# Reshaping a minibinder against a Pelagibacterium c-type cytochrome

Our target was a c-type cytochrome from Pelagibacterium: MKTRPHPSKMPHFSSTRRGLGCALVLTGLIAFPAIAQDYGLEGGAIGVEQVERGQQEYLDNCASCHGEDLHSVLSTAPDLTGSVFKYGWAGQTVGAKYNVISATMPAGMGGSLSDQTYIDIVAYILSVNGIATSDDGELPADPEALQSITIAAP

We began with this 86-residue minibinder: QEYYTPYQAQQIFYDVMDKNDVSESDKNLVVRFANMKDVSEEVKEEILELFERLYYKYYEDEDDLEAAYAIAEYAEYLLEQLEANQ

Modelled complex:
């Protein structure tokens, strides 16, 4: 483990204008209906067999830090769902996510897996976040082609 | 100096907001600020107060200095980006 200097201080603003009359907003608990948000892909598809390969490769190479269910087991390995996906993946190209993941992951061993393995892992992550699989196609084994495939927010 | 890339720090911070039940409204303020869509002094003050609260939670109340470092580094990155855009 490499020692790190302690951050000397956070940027800080005084909250002197804390007028504190917090309005309490009570919202009822509502079971979320089956009309759930679904992410999609513009210009591409993830394959059923591709996702199955990607699941195995994810378990073998990623899950020890990011969790078997994409809920991480380390504070410095973020979840691969929730706000990380909503704000960090949606709206991006698949190629952009592939490029970052293939260059930097697994931590300390970026680039150690084949292109196909990284592409399959990305497909698996997309499927867990709700992108439907297809019988008729998969993410291509061509990183340039991935740049034209966009992760669409619901 | 920096222990995380800006991308790594961003991803950790988004995860931290989830783990601490930060409201969708506050998350959206952070995201809009990070994209330079709303960088008024009022919004800046609000998000830095959020960063500070989460930083000290991990630094003092959680046994996790690595997350505290990522939070501080992302705040510094955002302030640097704001200055570069002015």
């Amino acid at each position: 483990m490499k020692t790190r200097p302690h951050p000397s201080k956070m940027p800080h603003f005084s909250s002197t204008r804390r007028g504190l009359g917090c309005a309490l907003v009570l919202t009822g608990l509502i079971a979320f209906p089956a009309i759930a948000q679904d992410y999609g892909l513009e210009g591409g598809a993830i394959g059923v067999e591709q996702v199955e390969r990607g699941q195995q490769e994810y378990l073998d190479n990623c899950a020890s830090c990011h969790g078997e269910d994409l809920h991480s087991v380390l504070s410095t390995a973020p979840d691969l769902t929730g706000s990380v996906f909503k704000y960090g993946w949606a709206g991006q190209t698949v190629g952009a996510k592939y490029n970052v993941i293939s260059a930097t992951m697994p931590a300390g061993m970026g680039g150690s897996l084949s292109d196909q393995t990284y592409i399959d892992i990305v497909a698996y992550i997309l499927s867990v976040n709700g992108i439907a699989t297809s019988d008729d196609g998969e993410l291509p084994a061509d990183p340039e082609a991935l740049q034209s495939i966009t992760i669409a927010a619901p | 100096q920096e222990y995380y890339t800006p991308y790594q720090a961003q991803q950790i911070f988004y995860d931290v907001m989830d783990k601490n039940d930060v409201s969708e409204s506050d998350k959206n303020l952070v995201v809009r600020f990070a994209n330079m869509k709303d960088v008024s002094e009022e919004v800046k003050e609000e998000i830095l107060e959020l960063f500070e609260r989460l930083y000290y939670k991990y630094y003092e109340d959680e046994d996790d200095l690595e997350a505290a470092y990522a939070i501080a580094e992302y705040a510094e990155y955002l302030l640097e980006q704001l200055e570069a855009n002015q």

Every structure and every change in binding here was computed, and none was measured at the bench.

## 1. Binder positions 31 and 79

Here was the call for tyrosine in place of Val31 and methionine in place of Leu79: predicted binding was far down on the template, meaning the best design so far. Val31 had rested against target Tyr87, and Leu79 against target Pro11. The variant had no reliable bound arrangement, so crowding by the larger tyrosine was only a guess. We kept the starting design.

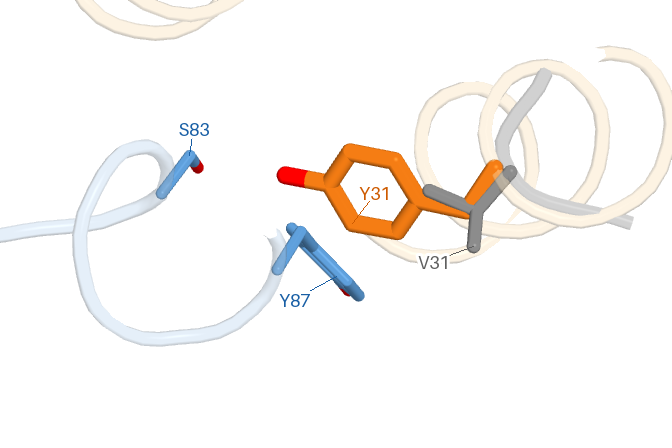
Tyrosine (orange) in place of Val31 (gray), laid onto the template's pose, with target Ser83 and Tyr87 in blue. These views use one predicted model apiece and draw its polar contacts as dashes; the text follows the consensus of the predictions, so the two can differ.

## 2. Binder positions 48 and 72

Against the template, proline in place of Leu48 and serine in place of Ala72 were predicted to leave a much poorer binder. Leu48 had packed against target Phe13, while Ala72 only grazed target Met10. No dependable pose emerged. Proline lacks the backbone hydrogen that a helix needs, so it may have disrupted the binder's third helix.

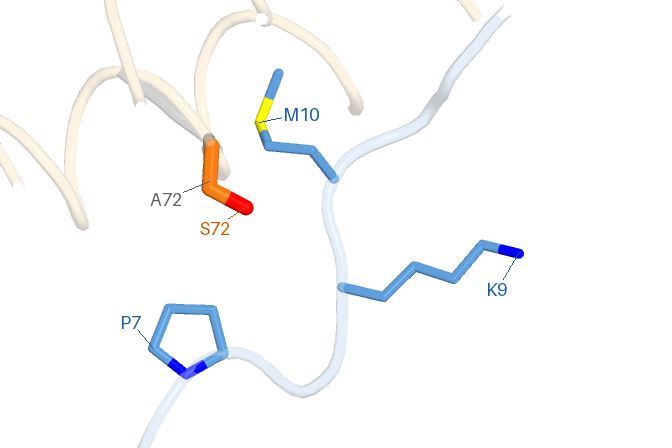
Serine in place of Ala72, overlaid near target Pro7, Lys9 and Met10.

## 3. Binder positions 44 and 48

Modelled binding, given leucine in place of Lys44 and tyrosine in place of Leu48, dropped sharply. Lys44 had no lasting partner on the target, so the natural suspect was a poor fit of tyrosine beside target Phe13. Without a trustworthy complex, that remained a suspicion.

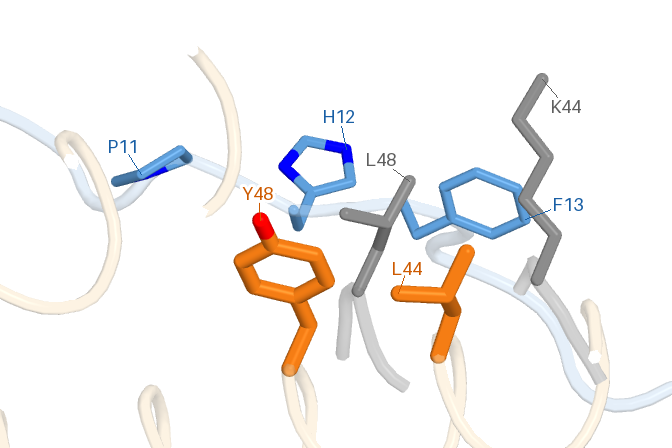
Tyrosine in place of Leu48 and leucine in place of Lys44, with target Pro11, His12 and Phe13.

## 4. Binder positions 45 and 51

With serine in place of Glu45 and methionine in place of Phe51, the binder was predicted to fall far short of the template. Glu45 had formed a salt bridge with target Arg17, whereas Phe51 had no steady contact. The new arrangement was uncertain, but a neutral serine could not have supplied that charge pair.

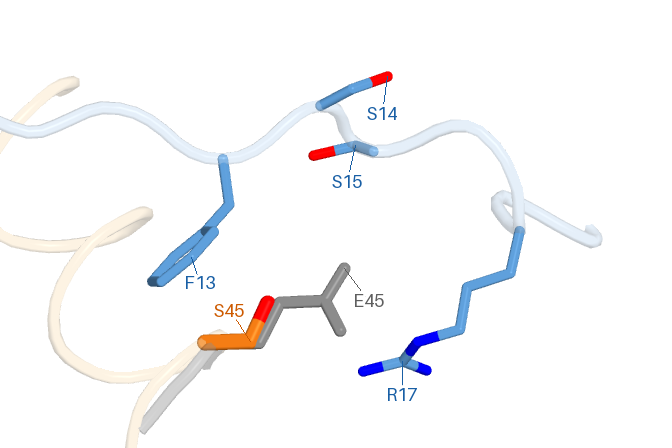
Serine in place of Glu45, superimposed near target Phe13 and Arg17.

## 5. Binder positions 28 and 55

With the template as the baseline, tryptophan in place of Asn28 and phenylalanine in place of Tyr55 greatly lowered predicted affinity. Asn28 had hydrogen-bonded to target Tyr87, and Tyr55 had leaned on target Met10. This variant could not be placed reliably. Trading a small amide for a bulky double ring was the more drastic substitution, though either could have mattered.

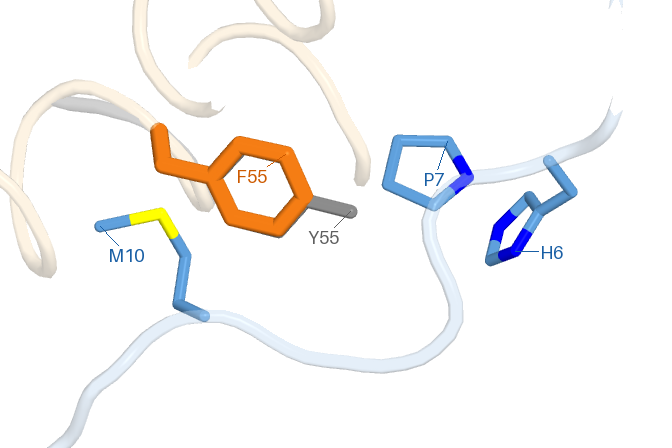
Phenylalanine in place of Tyr55, overlaid near target His6, Pro7 and Met10.

## 6. Binder positions 12 and 44

The call for valine in place of Ile12 and leucine in place of Lys44 was a steep fall in predicted binding. Ile12 had packed against target Thr76, and valine offered one carbon less to do so. No clear pose remained. Notice that Leu44 also appeared in step 3, so it could have contributed both times.

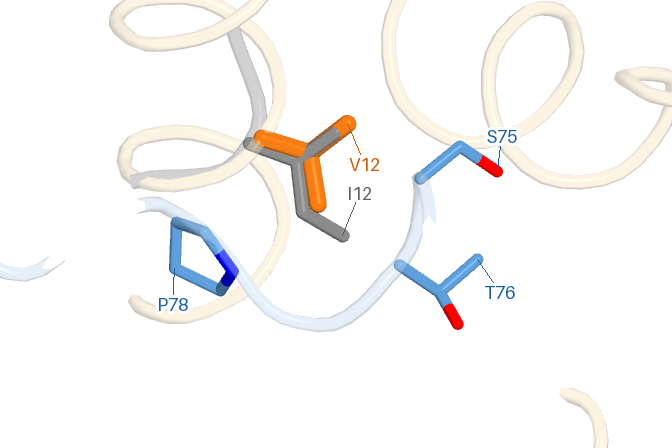
Valine in place of Ile12, superimposed beside target Ser75, Thr76 and Pro78.

## 7. Binder positions 24 and 66

Against the template, isoleucine in place of Glu24 and arginine in place of Glu66 were expected to make a far weaker binder. Glu24 had paired with target Lys86 and hydrogen-bonded to target Tyr87. Glu66 had paired with target Arg4 and rested on target Thr76. The new contacts were unresolved, but removing one complementary charge and reversing another offered a plausible explanation.

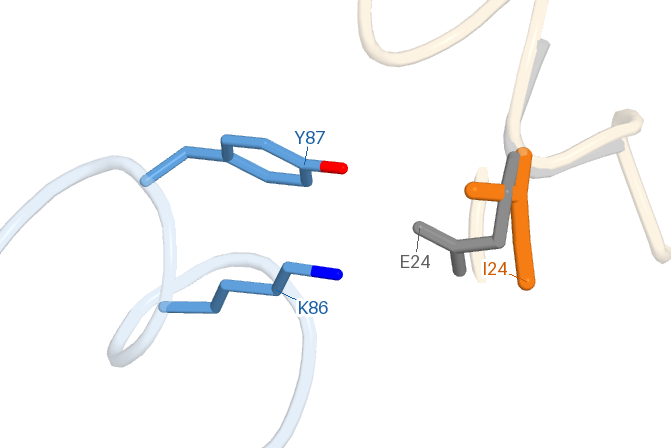
Isoleucine in place of Glu24, overlaid beside target Lys86 and Tyr87.

## 8. Binder positions 46 and 51

Computed binding, given lysine in place of Glu46 and tyrosine in place of Phe51, dropped, though less steeply than in the earlier steps. Neither original residue had touched the target consistently, and the variant's placement was doubtful. The contacts did not explain this one.

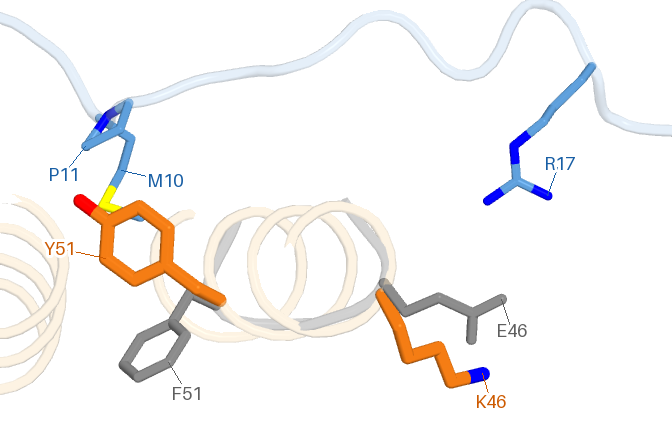
Tyrosine in place of Phe51 and lysine in place of Glu46, overlaid with target Met10, Pro11 and Arg17.

## 9. Binder positions 4 and 15

With histidine in place of Tyr4 and lysine in place of Asp15, the binder badly underperformed the template in the prediction. You might have expected a gain, since Asp15 sat near another acid, target Asp79. But it also hydrogen-bonded to that residue's backbone and packed against both it and target Pro78, while Tyr4 merely brushed target Thr76. No convincing complex formed, so perhaps the aspartate's fit outweighed the repulsion.

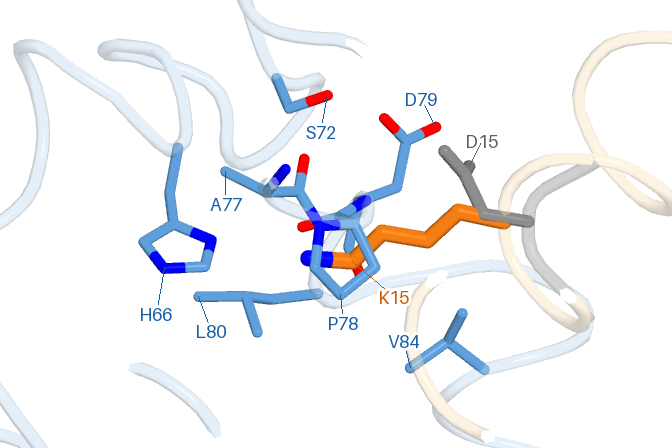
Lysine in place of Asp15, superimposed near target Pro78, Asp79 and Val84.

## 10. Binder positions 46 and 69

Relative to the template, methionine in place of Glu46 and serine in place of Tyr69 cut predicted affinity severely. Glu46 had no regular partner, but Tyr69 had lain across target Arg4, His6 and Pro7. Serine probably could not cover that surface, although there was no secure pose to confirm it.

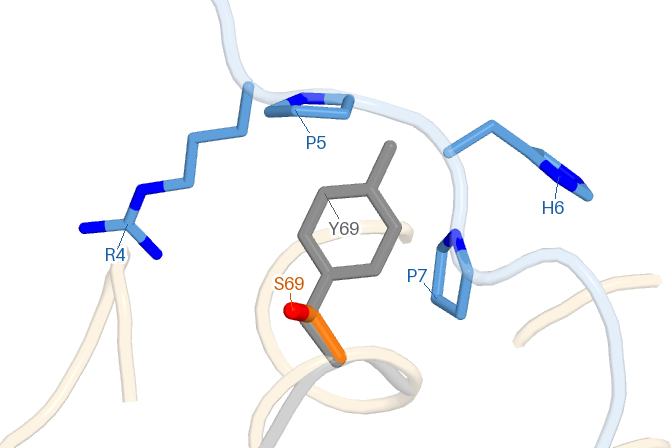
Serine in place of Tyr69, overlaid near target Arg4 through Pro7.

## 11. Binder positions 3 and 79

For valine in place of Tyr3 and tryptophan in place of Leu79, the computed call was that binding was far down. Tyr3 had packed against target Arg4 and Pro5, and Leu79 against target Pro11. One side chain shrank and the other grew, and with the complex poorly defined, we could not separate their effects.

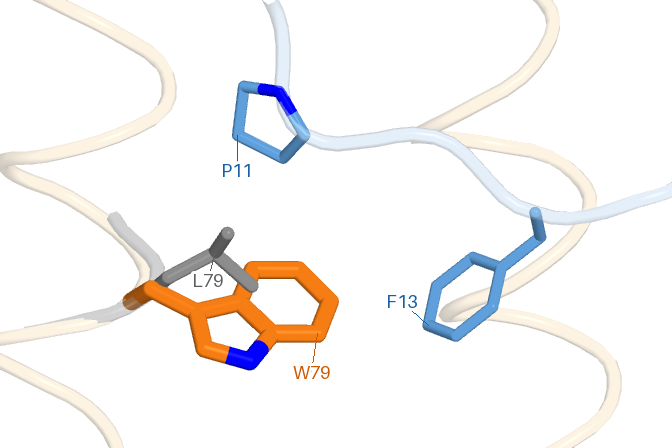
Tryptophan in place of Leu79, superimposed near target Pro11 and Phe13.

## 12. Binder positions 11 and 52

Against the template, leucine in place of Gln11 and serine in place of Glu52 were predicted to make a better binder. Gln11 had grazed target Pro78, Val84 and Trp89; leucine touched just as lightly, with target Gly88 replacing Trp89. Ser52 packed against target Phe13, which the glutamate had hardly reached. Both sites were largely nonpolar, so shedding an amide or a charge may have suited them. This pair entered the template.

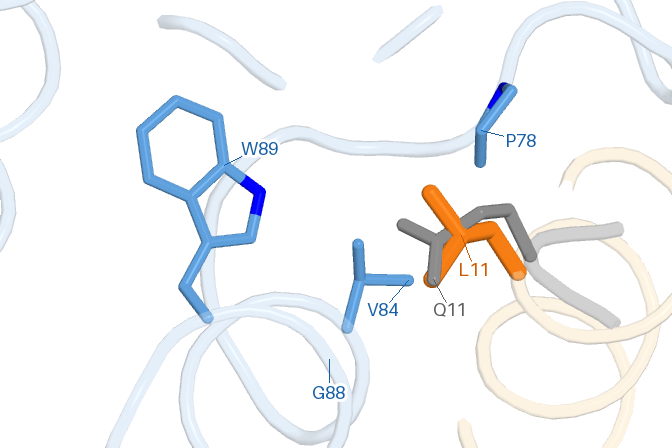
Leucine in place of Gln11, with target Pro78, Val84, Gly88 and Trp89.

## 13. Binder positions 11 and 12

Predicted binding, given tyrosine in place of Leu11 and serine in place of Ile12, fell steeply. Leu11 had sat lightly by target Pro78, Val84 and Gly88, and Ile12 against target Thr76. The variant found no definite position. Tyrosine may have been too large, or serine too small and polar.

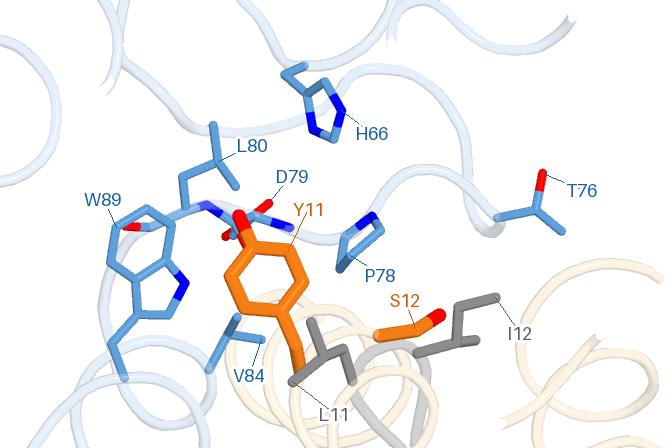
Serine in place of Ile12 and tyrosine in place of Leu11, overlaid near target Thr76, Pro78 and Val84.

## 14. Binder positions 7 and 59

With threonine in place of Tyr7 and glutamate in place of Tyr59, the binder was predicted to outperform the template. Thr7 kept the packing against target Val100 but gave up hydrogen bonds to target Lys97 and the Gly88 backbone. Position 59 had no steady contact before or after.

Elsewhere, binder Leu11 and Tyr14 settled against target Gly88, and binder Tyr58 against target Ser75. Binder Tyr14 let go of target Ser83, and binder Tyr69 of target Arg4. The smaller threonine may have let the first helix sit closer. We carried both substitutions forward.

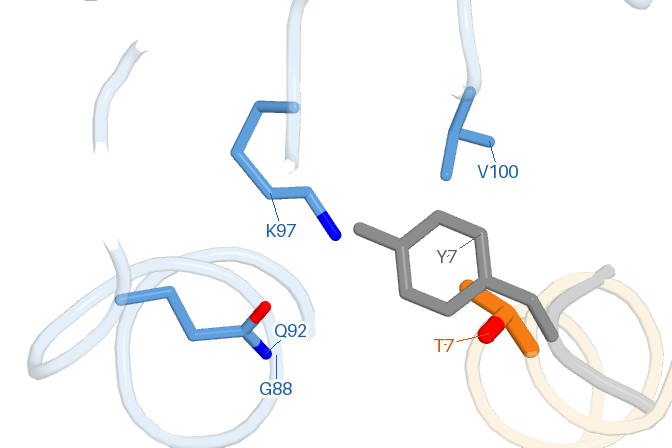
Threonine in place of Tyr7, with target Gly88, Lys97 and Val100.

## 15. Binder positions 2 and 66

With that template as the baseline, asparagine in place of both Glu2 and Glu66 greatly lowered modelled affinity. Position 2 lost a backbone hydrogen bond to target Arg4. Position 66, by now only skimming target Thr76, continued to do so. Some new packing appeared elsewhere, but binder Asp15, Lys19 and Tyr58 lost contacts with target Asp79, Ser72 and Ser75, respectively. A looser hold on that loop may have contributed.

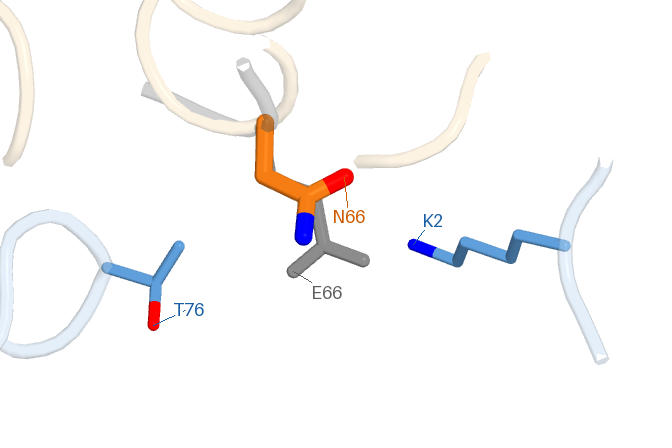
Asparagine in place of Glu66, with target Lys2 and Thr76.

## 16. Binder positions 2 and 49

Here was the call for glutamine in place of Glu2 and tyrosine in place of Glu49: expected binding was sharply down. Glu2 had its backbone bond to target Arg4, and Glu49 had faintly touched target Arg17. The resulting pose was unreliable, but removing two acids near arginines may have weakened the electrostatic attraction.

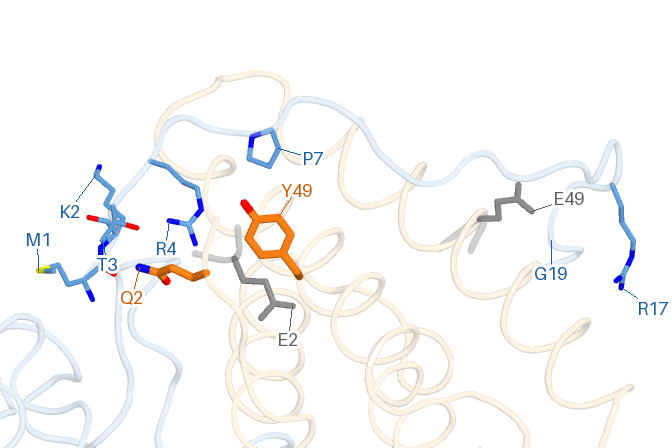
Tyrosine in place of Glu49 and glutamine in place of Glu2, overlaid with target Lys2, Arg4 and Arg17.

## 17. Binder positions 12 and 55

Against the template, leucine in place of Ile12 and tryptophan in place of Tyr55 were predicted to leave a far poorer binder. Yet both touched more: Leu12 added target Ala77 and Pro78 to Thr76, and Trp55 added target Lys9 to Met10. Binder Glu66 also closed on Thr76. Meanwhile, binder Tyr3, Thr7 and Tyr58 came away from target Arg4, Val100 and Ser75, respectively. The local gains apparently came at a cost to the wider fit.

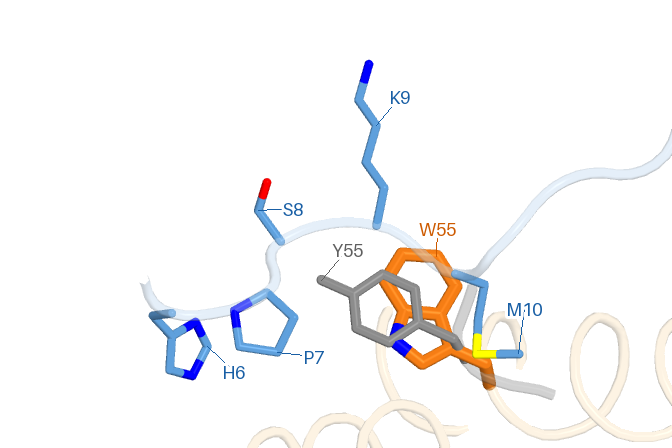
Tryptophan in place of Tyr55, with target His6 through Met10.

## 18. Binder positions 66 and 72

Computed binding, given tyrosine in place of Glu66 and asparagine in place of Ala72, rose. Tyr66 added only a light touch on target Arg4 to the one on Thr76. Where Ala72 had grazed target Met10, Asn72 packed against target Pro11, which binder Leu79 released. Binder Lys27 also gained packing against target Ser83. Asparagine's longer reach may have helped, though neither substitution was tested alone. Both joined the template.

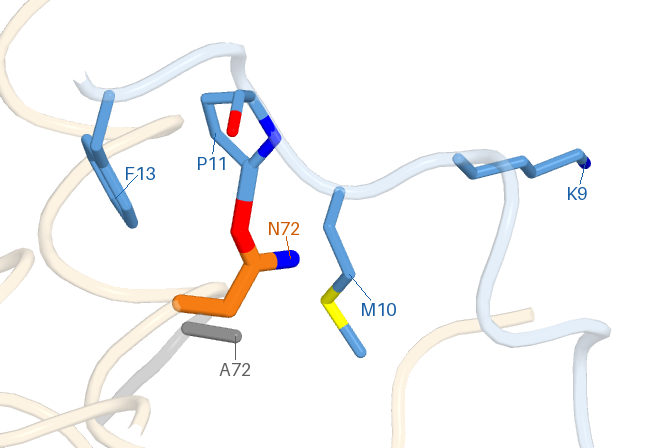
Asparagine in place of Ala72, with target Met10, Pro11 and Phe13.

## 19. Binder positions 27 and 65

With isoleucine in place of Lys27 and aspartate in place of Leu65, the binder was predicted to trail the template by a wide margin. Lys27 had hydrogen-bonded to target Ser83 and packed against it and target Tyr87, while Leu65 had scarcely met target Arg4. No firm pose emerged, but isoleucine's side chain could not have made that hydrogen bond. The template stayed as it was.

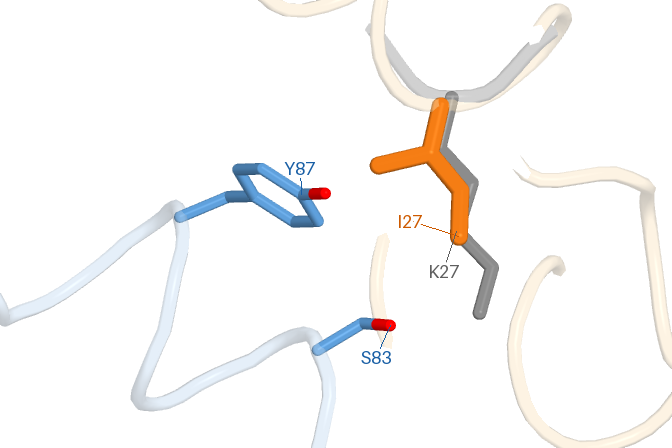
Isoleucine in place of Lys27, superimposed beside target Ser83 and Tyr87.

## What this target wanted from a binder

The best design came from step 18 and was predicted to bind far better than the start, with a confidently modelled interface. It carried Thr7, Leu11, Ser52, Glu59, Tyr66 and Asn72: QEYYTPTQAQLIFYDVMDKNDVSESDKNLVVRFANMKDVSEEVKEEILELFSRLYYKYEEDEDDLYAAYAINEYAEYLLEQLEANQ

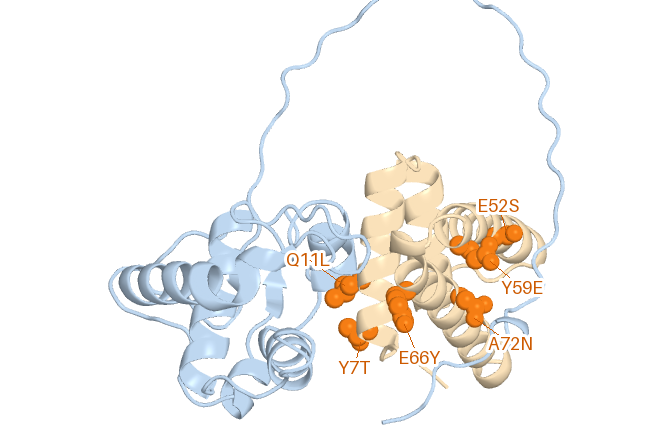
The final complex, with the target pale blue, the binder pale orange and the substituted side chains as orange spheres.

Along the binder's first helix, the predictions favored compact threonine at 7 against target Val100, aliphatic side chains at 11 and 12 against target Val84, Gly88, Thr76 and Pro78, and an aromatic ring at 14 against target Tyr87. Polar contacts followed, with binder Asp15 and Lys19 engaging target Asp79, and binder Asp18 engaging target Ser83.

On the second helix, the favored design kept an acid at 24 for target Lys86, hydrogen-bonding side chains at 27 and 28 for target Ser83 and Tyr87, and a small hydrophobe at 31. Farther along, binder Phe51, Ser52, Tyr55 and Ala75 surrounded target Phe13, binder Asn72 met target Pro11, and binder Tyr58, Asp64 and Ala67 held target Ser75.

The predictions went against variants that removed salt bridges, reversed the charge at 15, put proline in a helix, replaced Ile12, or added bulk at 28, 31, 55 or 79. Every substitution came with a partner, so these were leads rather than rules for single positions. Above all, the predictions seemed to favor a fit that held across the whole interface over extra contacts at any one residue.